A helical minibinder against a bacterial cyclophilin-like domain

A tryptophan lay on one strand of our target, just past a short helical turn, with a broad aromatic ring and a nitrogen able to donate a hydrogen bond. The protein around it was a bacterial cyclophilin-like domain-containing protein, and its prospective partner was a minibinder of 67 residues. Nobody made these binders or tried them at the bench, so every structure and every effect on binding is a prediction.

The target had this sequence: MLAAAAAVALATSGAATQSANAAPDSSADSPSRKLSGKKIEVHVGTKSFVVDLYDNPTADDLLQRLPLTLKSTNYPGYDEKIIRLEQPLSMQGAPPGDDPRIPEVGYYHPGQWIALYYGHIGYWQGKVPLGRIHASVSDIGAIPEDAPVRIVGLSTVRQQ

The binder began as this: DYEDYRQRKRYYQDILFEAEEMLTKGYEGGNYALLYELMRALFGTEEVTRETLLAVIRELRRRLAAL

The two are predicted to dock like this:
């Protein structure tokens, strides 16, 4: 099949099937956005946010690596705060790309980073949704450049 | 073809952003294969220096302008 997403690497000229500028038909919930029941907490700068992880292999991979100590960077031109990872997350079963919800946590494979989305991003190949973040867009947008980041799993008694 | 252009543009912009971060902030992380491939192609090494970063930035800007 056409890894249509892969076909749009640069020279792929995959004009044929990439199509989906609009995240379009993923109307209600995409398969990648089913909640897993697992939670993590993202401490960034002076704020802390709970994230309900989605049930997909990329989010599972993140959870298995916790705890992590990292840094936040502002990305000019897009409403996202990025947190670079030292190792890529699994792309097993990942869709060709994703159009992030707002607010949300996602993974961008080409950049090898987690992103906190606080405004419109659009559809991009190599994005995978990771979880629903409990934060206002203004709180995410206020995160300063180089903010320290700590990501931890909430314990196995998460539902109590 | 517009979608392919848009994806390619973002990819070069992402790598340009990373190269500029390395130049100005001394960023040590990141794992951008294209950045290192360009450095190897232009200089025969993946060693990051001010000179190699500036050359990579110039090449990335040229590619963006040619899209």
């Amino acid at each position: 099949m056409l890894a249509a997403a892969a076909a749009v690497a640069l020279a792929t000229s995959g004009a044929a099937t990439q199509s989906a500028n609009a995240a379009p038909d993923s109307s209600a919930d995409s398969p990648s956005r089913k909640l897993s029941g697992k939670k993590i907490e993202v401490h960034v700068g002076t704020k802390s946010f709970v994230v309900d992880l989605y049930d997909n292999p990329t989010a599972d991979d993140l959870l298995q690596r916790l705890p992590l100590t990292l840094k936040s960077t502002n990305y000019p031109g897009y409403d996202e705060k990025i947190i670079r990872l030292e190792q890529p997350l699994s792309m097993q079963g990942a869709p060709p790309g994703d159009d992030p919800r707002i607010p949300e946590v996602g993974y961008y494979h080409p950049g090898q980073w987690i992103a906190l989305y606080y405004g419109h991003i659009g559809y991009w190949q190599g994005k995978v949704p990771l979880g629903r973040i409990h934060a206002s867009v203004s709180d995410i947008g206020a995160i300063p450049e180089d903010a320290p980041v700590r990501i931890v799993g909430l314990s196995t008694v998460r539902q109590q | 073809d517009y979608e392919d252009y848009r994806q390619r543009k973002r990819y070069y912009q992402d790598i340009l952003f990373e190269a500029e971060e390395m130049l100005t902030k001394g960023y040590e992380g990141g794992n951008y294969a294209l950045l290192y491939e360009l450095m190897r192609a232009l200089f025969g090494t993946e060693e990051v220096t001010r000179e190699t970063l500036l050359a990579v930035i110039r090449e990335l800007r040229r590619r963006l302008a040619a899209l």

A script chose the replacements, always in the binder, and each candidate was compared with the reference, meaning the best design up to that point. The first reference was the starting design, which had no dependable placement on the target and thus no contacts we could assign.

Let us begin with R6S and Q7D, which shortened two residues in the binder's first helix and swapped a positive charge for a negative one. Computed binding went down. The candidate's position was also uncertain, so contacts offered no explanation.

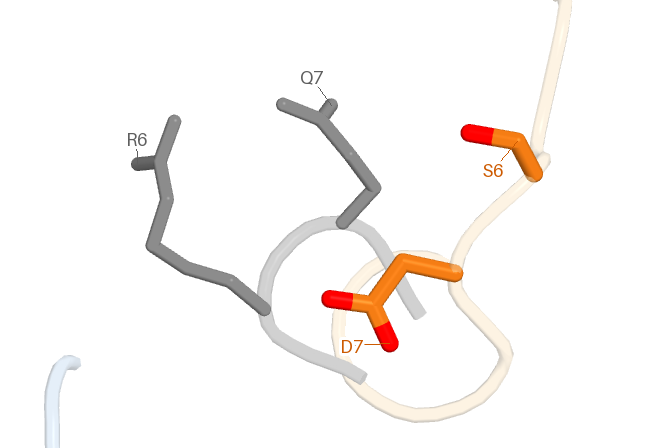
R6S and Q7D, with no target residue near enough to draw; close-ups show old side chains in gray, new ones in orange and target residues in blue. Dashes in these pictures mark polar contacts in a single prediction; only those that persist from model to model count as bonds in the text.

The next candidate combined E3D, Q13I and E18D in the first helix with N31R in the loop after it, all at positions without known partners. It scored below the reference, and again no trustworthy complex emerged.

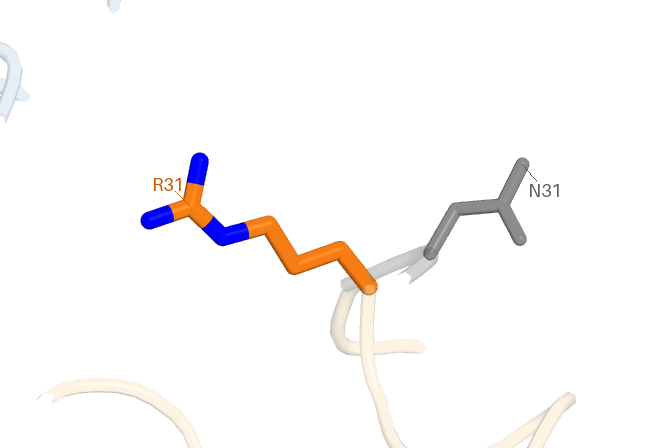
N31R, with no target residue within drawing range.

D4Y, R6F, Q7N and R8W then put three aromatic rings near the start of the first helix, in place of charged side chains. This was predicted to diminish binding. Rings can bury a good deal of surface, but these brought no definite fit.

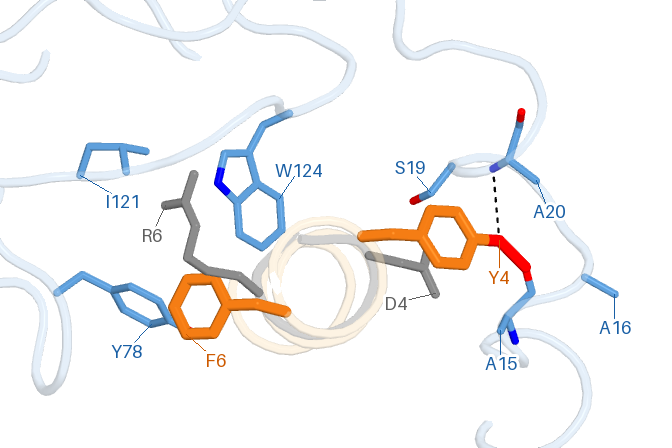
D4Y and R6F, with target residues including Tyr78, Ile121 and Trp124.

With R6Y and Q7E, the binder's Arg6 and Gln7, still without assigned contacts, became an aromatic residue and an acid. The candidate came out behind in the prediction, its placement unresolved.

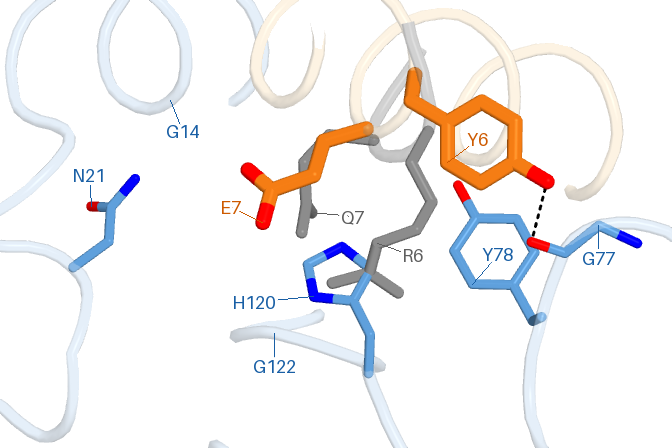
R6Y and Q7E, with target residues including Tyr78, His120 and Gly122.

R8H, R10A, D14E and E18P altered four charged residues along the same helix. The result was expected to be a weaker binder and had no reliable pose. Proline cannot donate the backbone hydrogen bond a helix needs, so it may have contributed, though it was not examined alone.

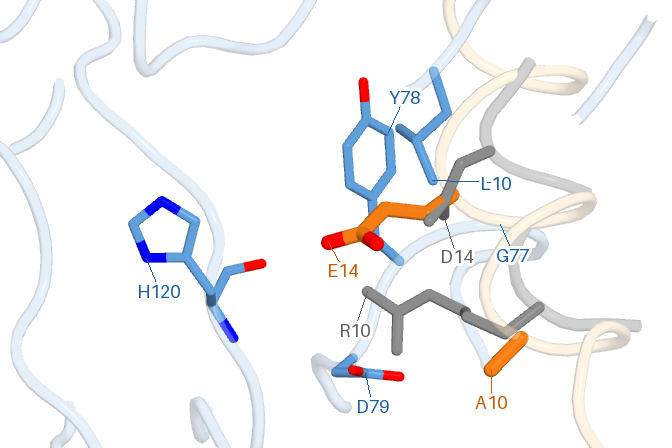
R10A and D14E, with target residues including Leu10, Tyr78 and Asp79.

K25N and N31D removed a positive charge late in the first helix and added a negative one in the loop. Predicted binding fell, and with neither design securely docked, we could not say why.

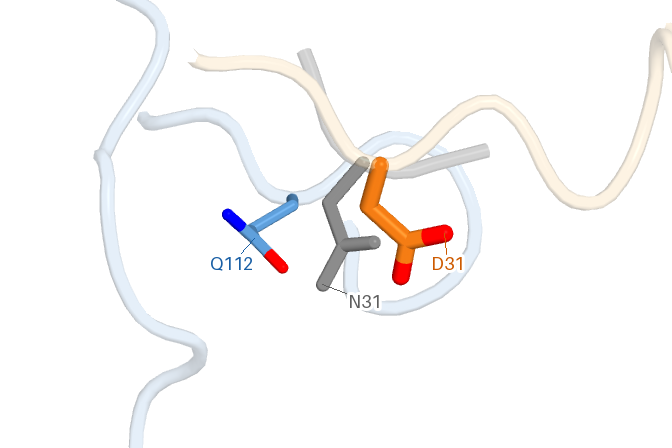
N31D, shown with the target's Gln112.

Next came E3W, D4Y and F17Y in the first helix and Y27W in the loop, turning two acids into aromatics and enlarging two existing rings. This candidate scored below the reference and established no credible interface.

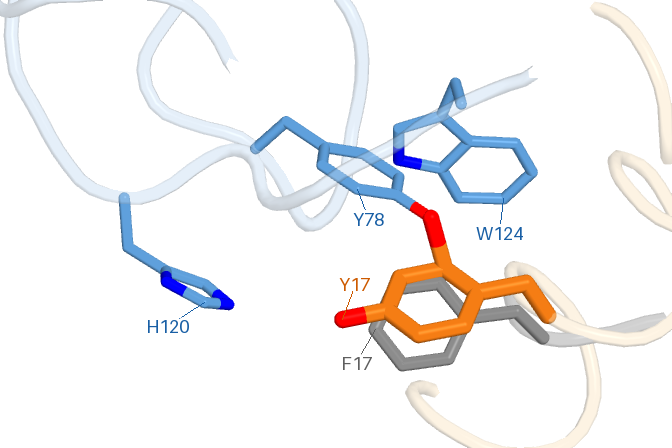
F17Y, shown with the target's Tyr78, His120 and Trp124.

R10P and F17N took a long basic side chain and a hydrophobic ring from the first helix. They were predicted to diminish binding. The complex stayed ill defined, and although proline and asparagine both suit helices poorly, the cause remained open.

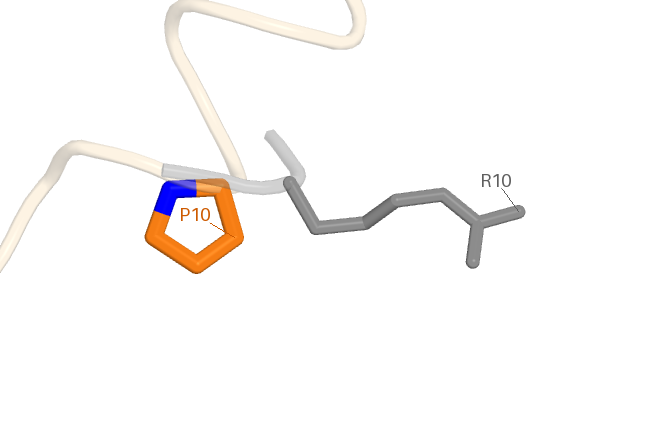
R10P, with no target residue close enough to appear.

Y11Q, Q13E and D14R rearranged the polar groups in the middle of that helix, while Y32D put an acid in the loop. The set came out behind in the prediction, with no dependable contacts to interpret.

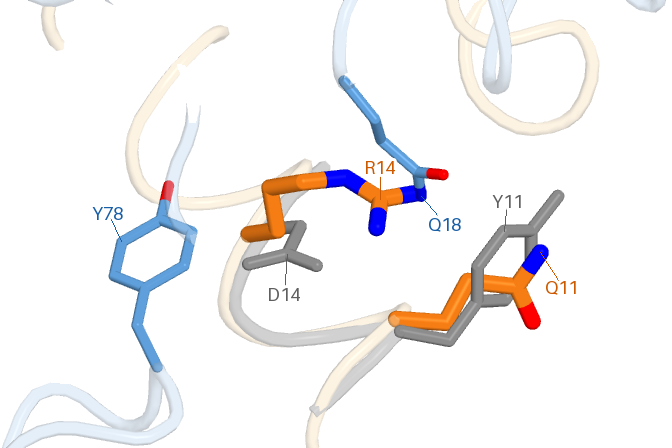
D14R and Y11Q, shown with the target's Gln18 and Tyr78.

R10W, by itself, exchanged the binder's Arg10, which had no known partner, for tryptophan. Computed binding went down. The large ring did not settle the binder anywhere, and the starting design remained the reference.

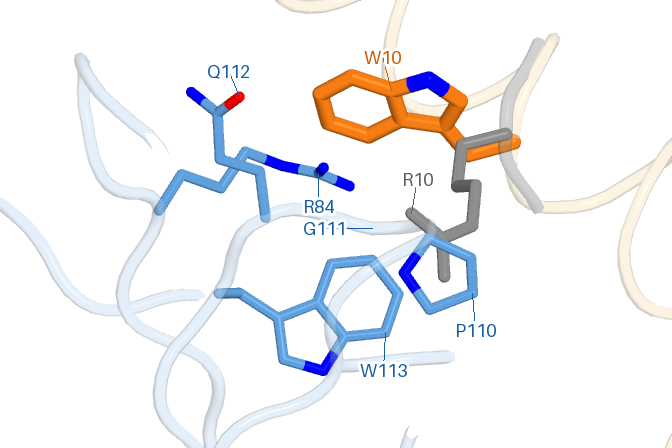
R10W, with target residues including Arg84, Gln112 and Trp113.

Q13E, by itself, exchanged the binder's Gln13, likewise without a known partner, for an acid of nearly the same shape. Computed binding went up, and now there was a pose we could read. The new Glu13 formed a hydrogen bond with the target's Tyr78. A carboxylate is a good acceptor for a tyrosine hydroxyl, which may have helped locate the helix. The same replacement had appeared in the preceding set of four, where its companions presumably outweighed it. Q13E was carried forward into a new reference.

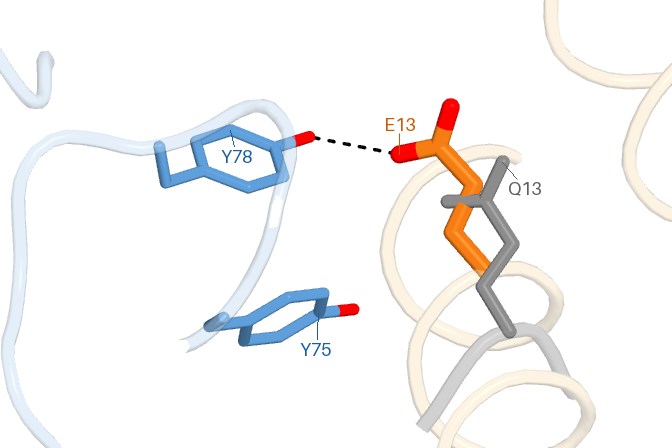
Q13E, shown with the target's Tyr75 and Tyr78.

R6E and I15K followed, both in the first helix. The binder's Arg6 had been hydrogen bonded to the backbone of the target's Tyr123 and had rested against Trp124, whereas its Ile15 had no lasting target contact. This candidate was expected to be a much weaker binder, and the defined pose disappeared. Glutamate cannot donate a hydrogen bond as arginine does, and it is less suited to the face of an aromatic ring. Lysine at position 15 might also have disturbed the binder's own packing.

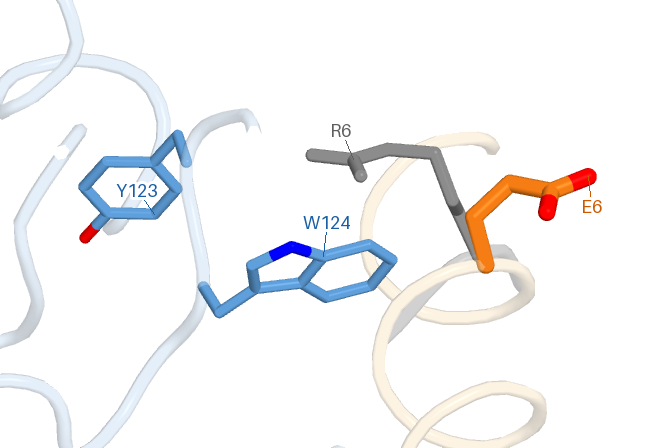
R6E, shown with the target's Tyr123 and Trp124.

We then moved to the binder's second helix, with A33Y and L38A. Neither Ala33 nor Leu38 had touched the target consistently. The pair was predicted to boost binding greatly. Tyr33 now lay against the target's Gln112, Ala38 had no steady contact, and the pose shifted. The binder's Arg10 gained packing and a hydrogen bond with the target's Tyr75, and its Phe17 reached Asn74. Meanwhile its Gln7 lost a hydrogen bond to the Tyr123 backbone, and Glu13 lost the one to Tyr78.

The tyrosine plausibly spanned a gap that alanine could not, while the smaller residue at 38 may have let the helices resettle. We could not divide the credit, and both replacements joined Q13E in the reference.

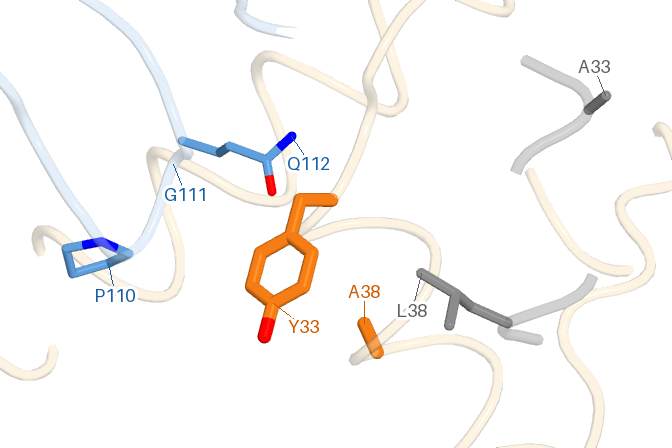
A33Y and L38A, shown with the target's Pro110, Gly111 and Gln112.

E18D and L34M altered one residue in each helix. The binder's Glu18 had packed against the target's Arg84 and formed a salt bridge with it, and Leu34 had covered the target's Pro110 and Gly111. Computed binding stayed about level. Asp18 kept the salt bridge without the packing, and Met34 covered the same two residues. Elsewhere the binder's Asp14 stopped packing against the target's Trp113, and its Asn31 against Leu85 and Glu86. Preserving the charge and the hydrophobic cover was apparently enough to hold even, but the reference stayed as it was.

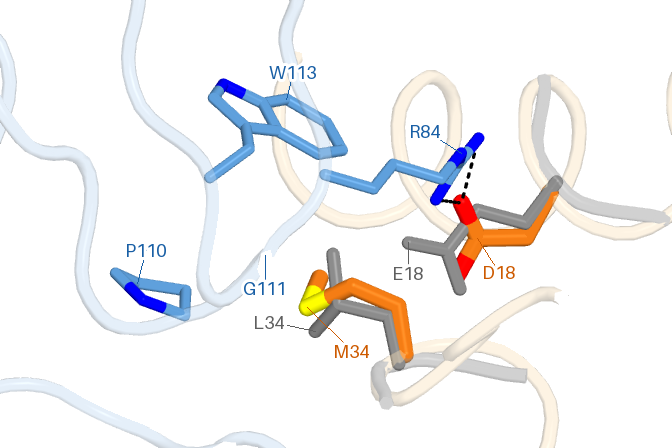
L34M and E18D, shown with the target's Arg84, Pro110, Gly111 and Trp113.

Now consider R6F, Q7Y, D14Y and N31E. The binder's Arg6 and Gln7 had both leaned on the target's Trp124 and hydrogen bonded to nearby backbone, at Tyr123 and Gln125 respectively. Its Asp14 had hydrogen bonded to the target's Tyr75 and Tyr108, nestling between them and Trp113. In the loop, its Asn31 had touched Leu85 and Glu86 and bonded to the Leu85 backbone.

The candidate scored far below the reference and could no longer be placed reliably. Aromatic surroundings evidently did not guarantee a welcome for more rings. Tyrosine was probably too bulky for the niche of Asp14, and Glu31 would have brought an acid close to the target's Glu86, though no single replacement could be blamed.

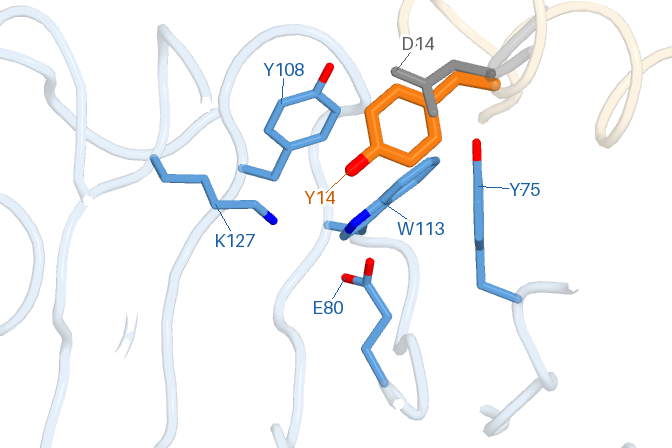
D14Y, with target residues including Tyr75, Tyr108 and Trp113.

Q7L and F17A came next, in the first helix. The binder's Gln7 had touched the target's Trp124 and Gln125 and bonded to the backbone of the latter. Its Phe17 had lain across Asn74, Tyr75, Pro76, Ile82, Arg84 and Trp113. Computed binding dropped sharply, and the pose became uncertain. Alanine would leave most of that broad patch uncovered, and a leucine side chain cannot hydrogen bond, so either loss could have mattered.

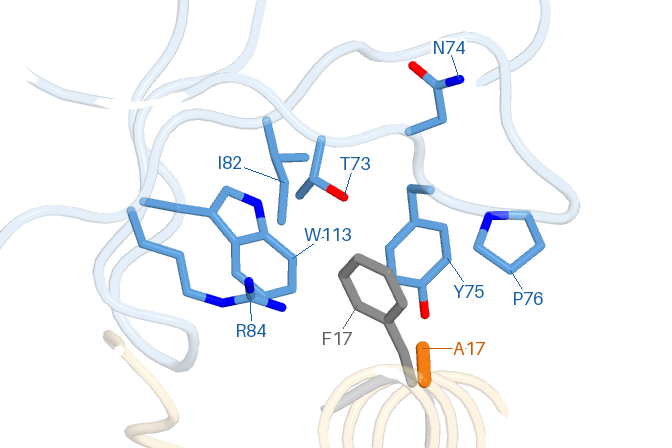
F17A, with target residues including Tyr75, Pro76, Ile82 and Trp113.

D14R, F17V, E21Q and N31Q revisited three of those positions: Asp14 between the target's tyrosines, Phe17 on its broad patch and Asn31 beside its Leu85 and Glu86. The fourth, the binder's Glu21, had touched Thr73 and formed a salt bridge with Arg84, while lying close to the like-charged Glu145. This candidate came out far behind in the prediction, without a dependable pose. Likely causes were a long positive side chain where a short acceptor had fitted, and a valine too small to stand in for a ring, but the four effects could not be separated.

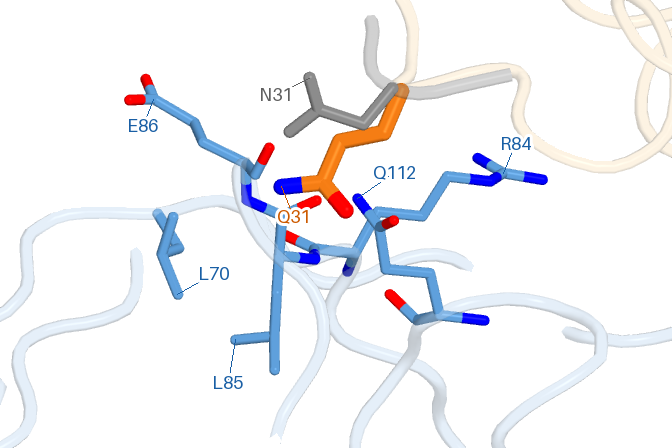
N31Q, with target residues including Arg84, Leu85 and Glu86.

V48I added one carbon to a binder loop residue that had no regular contact with the target. Predicted binding was essentially unchanged. Ile48 made no such contact either, as one might expect of a mild change outside the interface, and it was not kept.

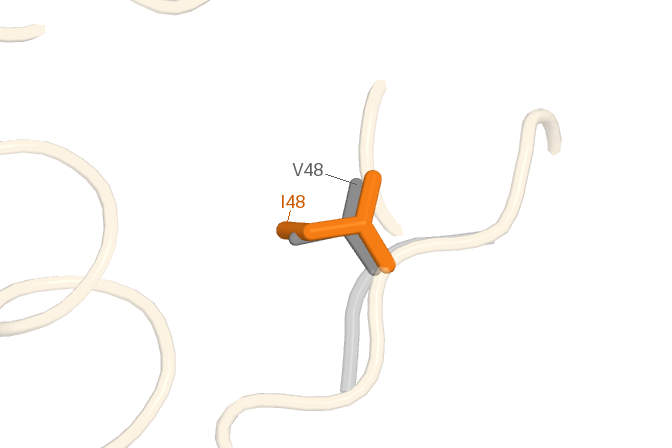
V48I, with no target residue near enough to show.

Another candidate brought together E21Q, L34I, L35I and T45S. The binder's Glu21 had sat between the target's attracting Arg84 and repelling Glu145, and Leu34 had covered Pro110 and Gly111. Leu35 in the second helix and Thr45 in a loop had no persistent target contacts. This was expected to be a stronger binder.

Gln21 only grazed the target's Thr73, Arg84 and Glu145, Ile34 kept hold of Pro110, and Ile35 and Ser45 still lacked steady partners. The binder's Gln7 regained its hydrogen bond to the Tyr123 backbone and its Glu18 came against Trp113, while Arg10 left Tyr75 and Phe17 left Asn74. Relieving the repulsion from Glu145 may have been worth the lost salt bridge. If so, the other replacements accounted for the earlier fall with E21Q, but it was never examined alone. All four were carried forward.

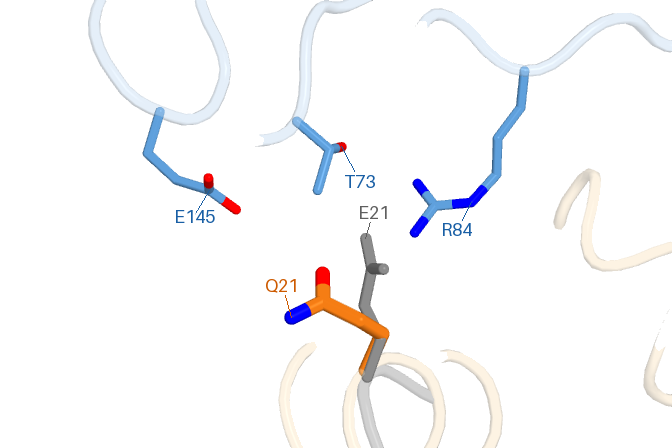
E21Q, shown with the target's Thr73, Arg84 and Glu145.

That candidate was the best overall, carrying Q13E, E21Q, A33Y, L34I, L35I, L38A and T45S. It was predicted to bind far better than the start, through a confidently modelled interface.

Its sequence was this: DYEDYRQRKRYYEDILFEAEQMLTKGYEGGNYYIIYEAMRALFGSEEVTRETLLAVIRELRRRLAAL

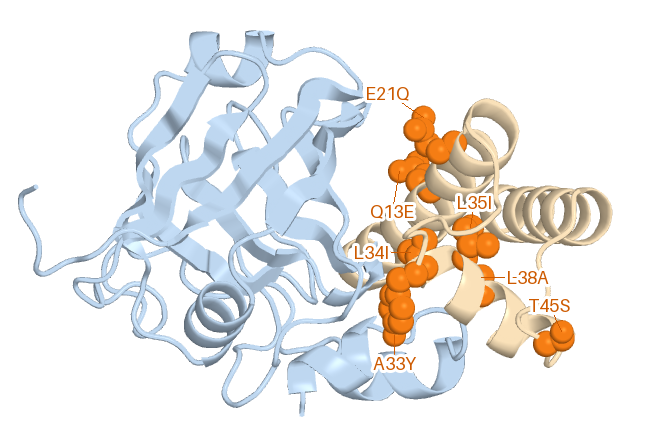
The whole final complex, with the target in pale blue, the binder in pale orange and the side chains that differ from the start as orange spheres.

So what did this target want? The predictions favored a first helix presenting long hydrogen bond donors, Arg6 and Gln7, to the target's backbone around Trp124. Further along they favored a short acid, Asp14, bonding to Tyr75 and Tyr108 beside Trp113, and a ring, Phe17, over Thr73, Tyr75 and Pro76. Complementary charges accompanied these in the final model: the binder's Arg10 with Glu80, despite the nearby Lys127, its Glu18 with Arg84, and its Lys25 with Glu145 and Asp146.

Beyond that helix, the predictions favored an aromatic residue at binder position 33 against the target's Gln112 and a hydrophobic one at 34 against Pro110, with Asn31 and Tyr32 resting on Arg84. A neutral residue at 21 belonged to the best design, as did Glu13, whose introduction had first yielded a defined pose although its hydrogen bond did not last. The things to avoid were an acid or ring at 6, a hydrophobic or aromatic residue at 7, bulk or positive charge at 14, a small side chain at 17 and proline within the first helix. Those warnings came from replacements made in groups, so they were firmer about the combinations than about any one residue.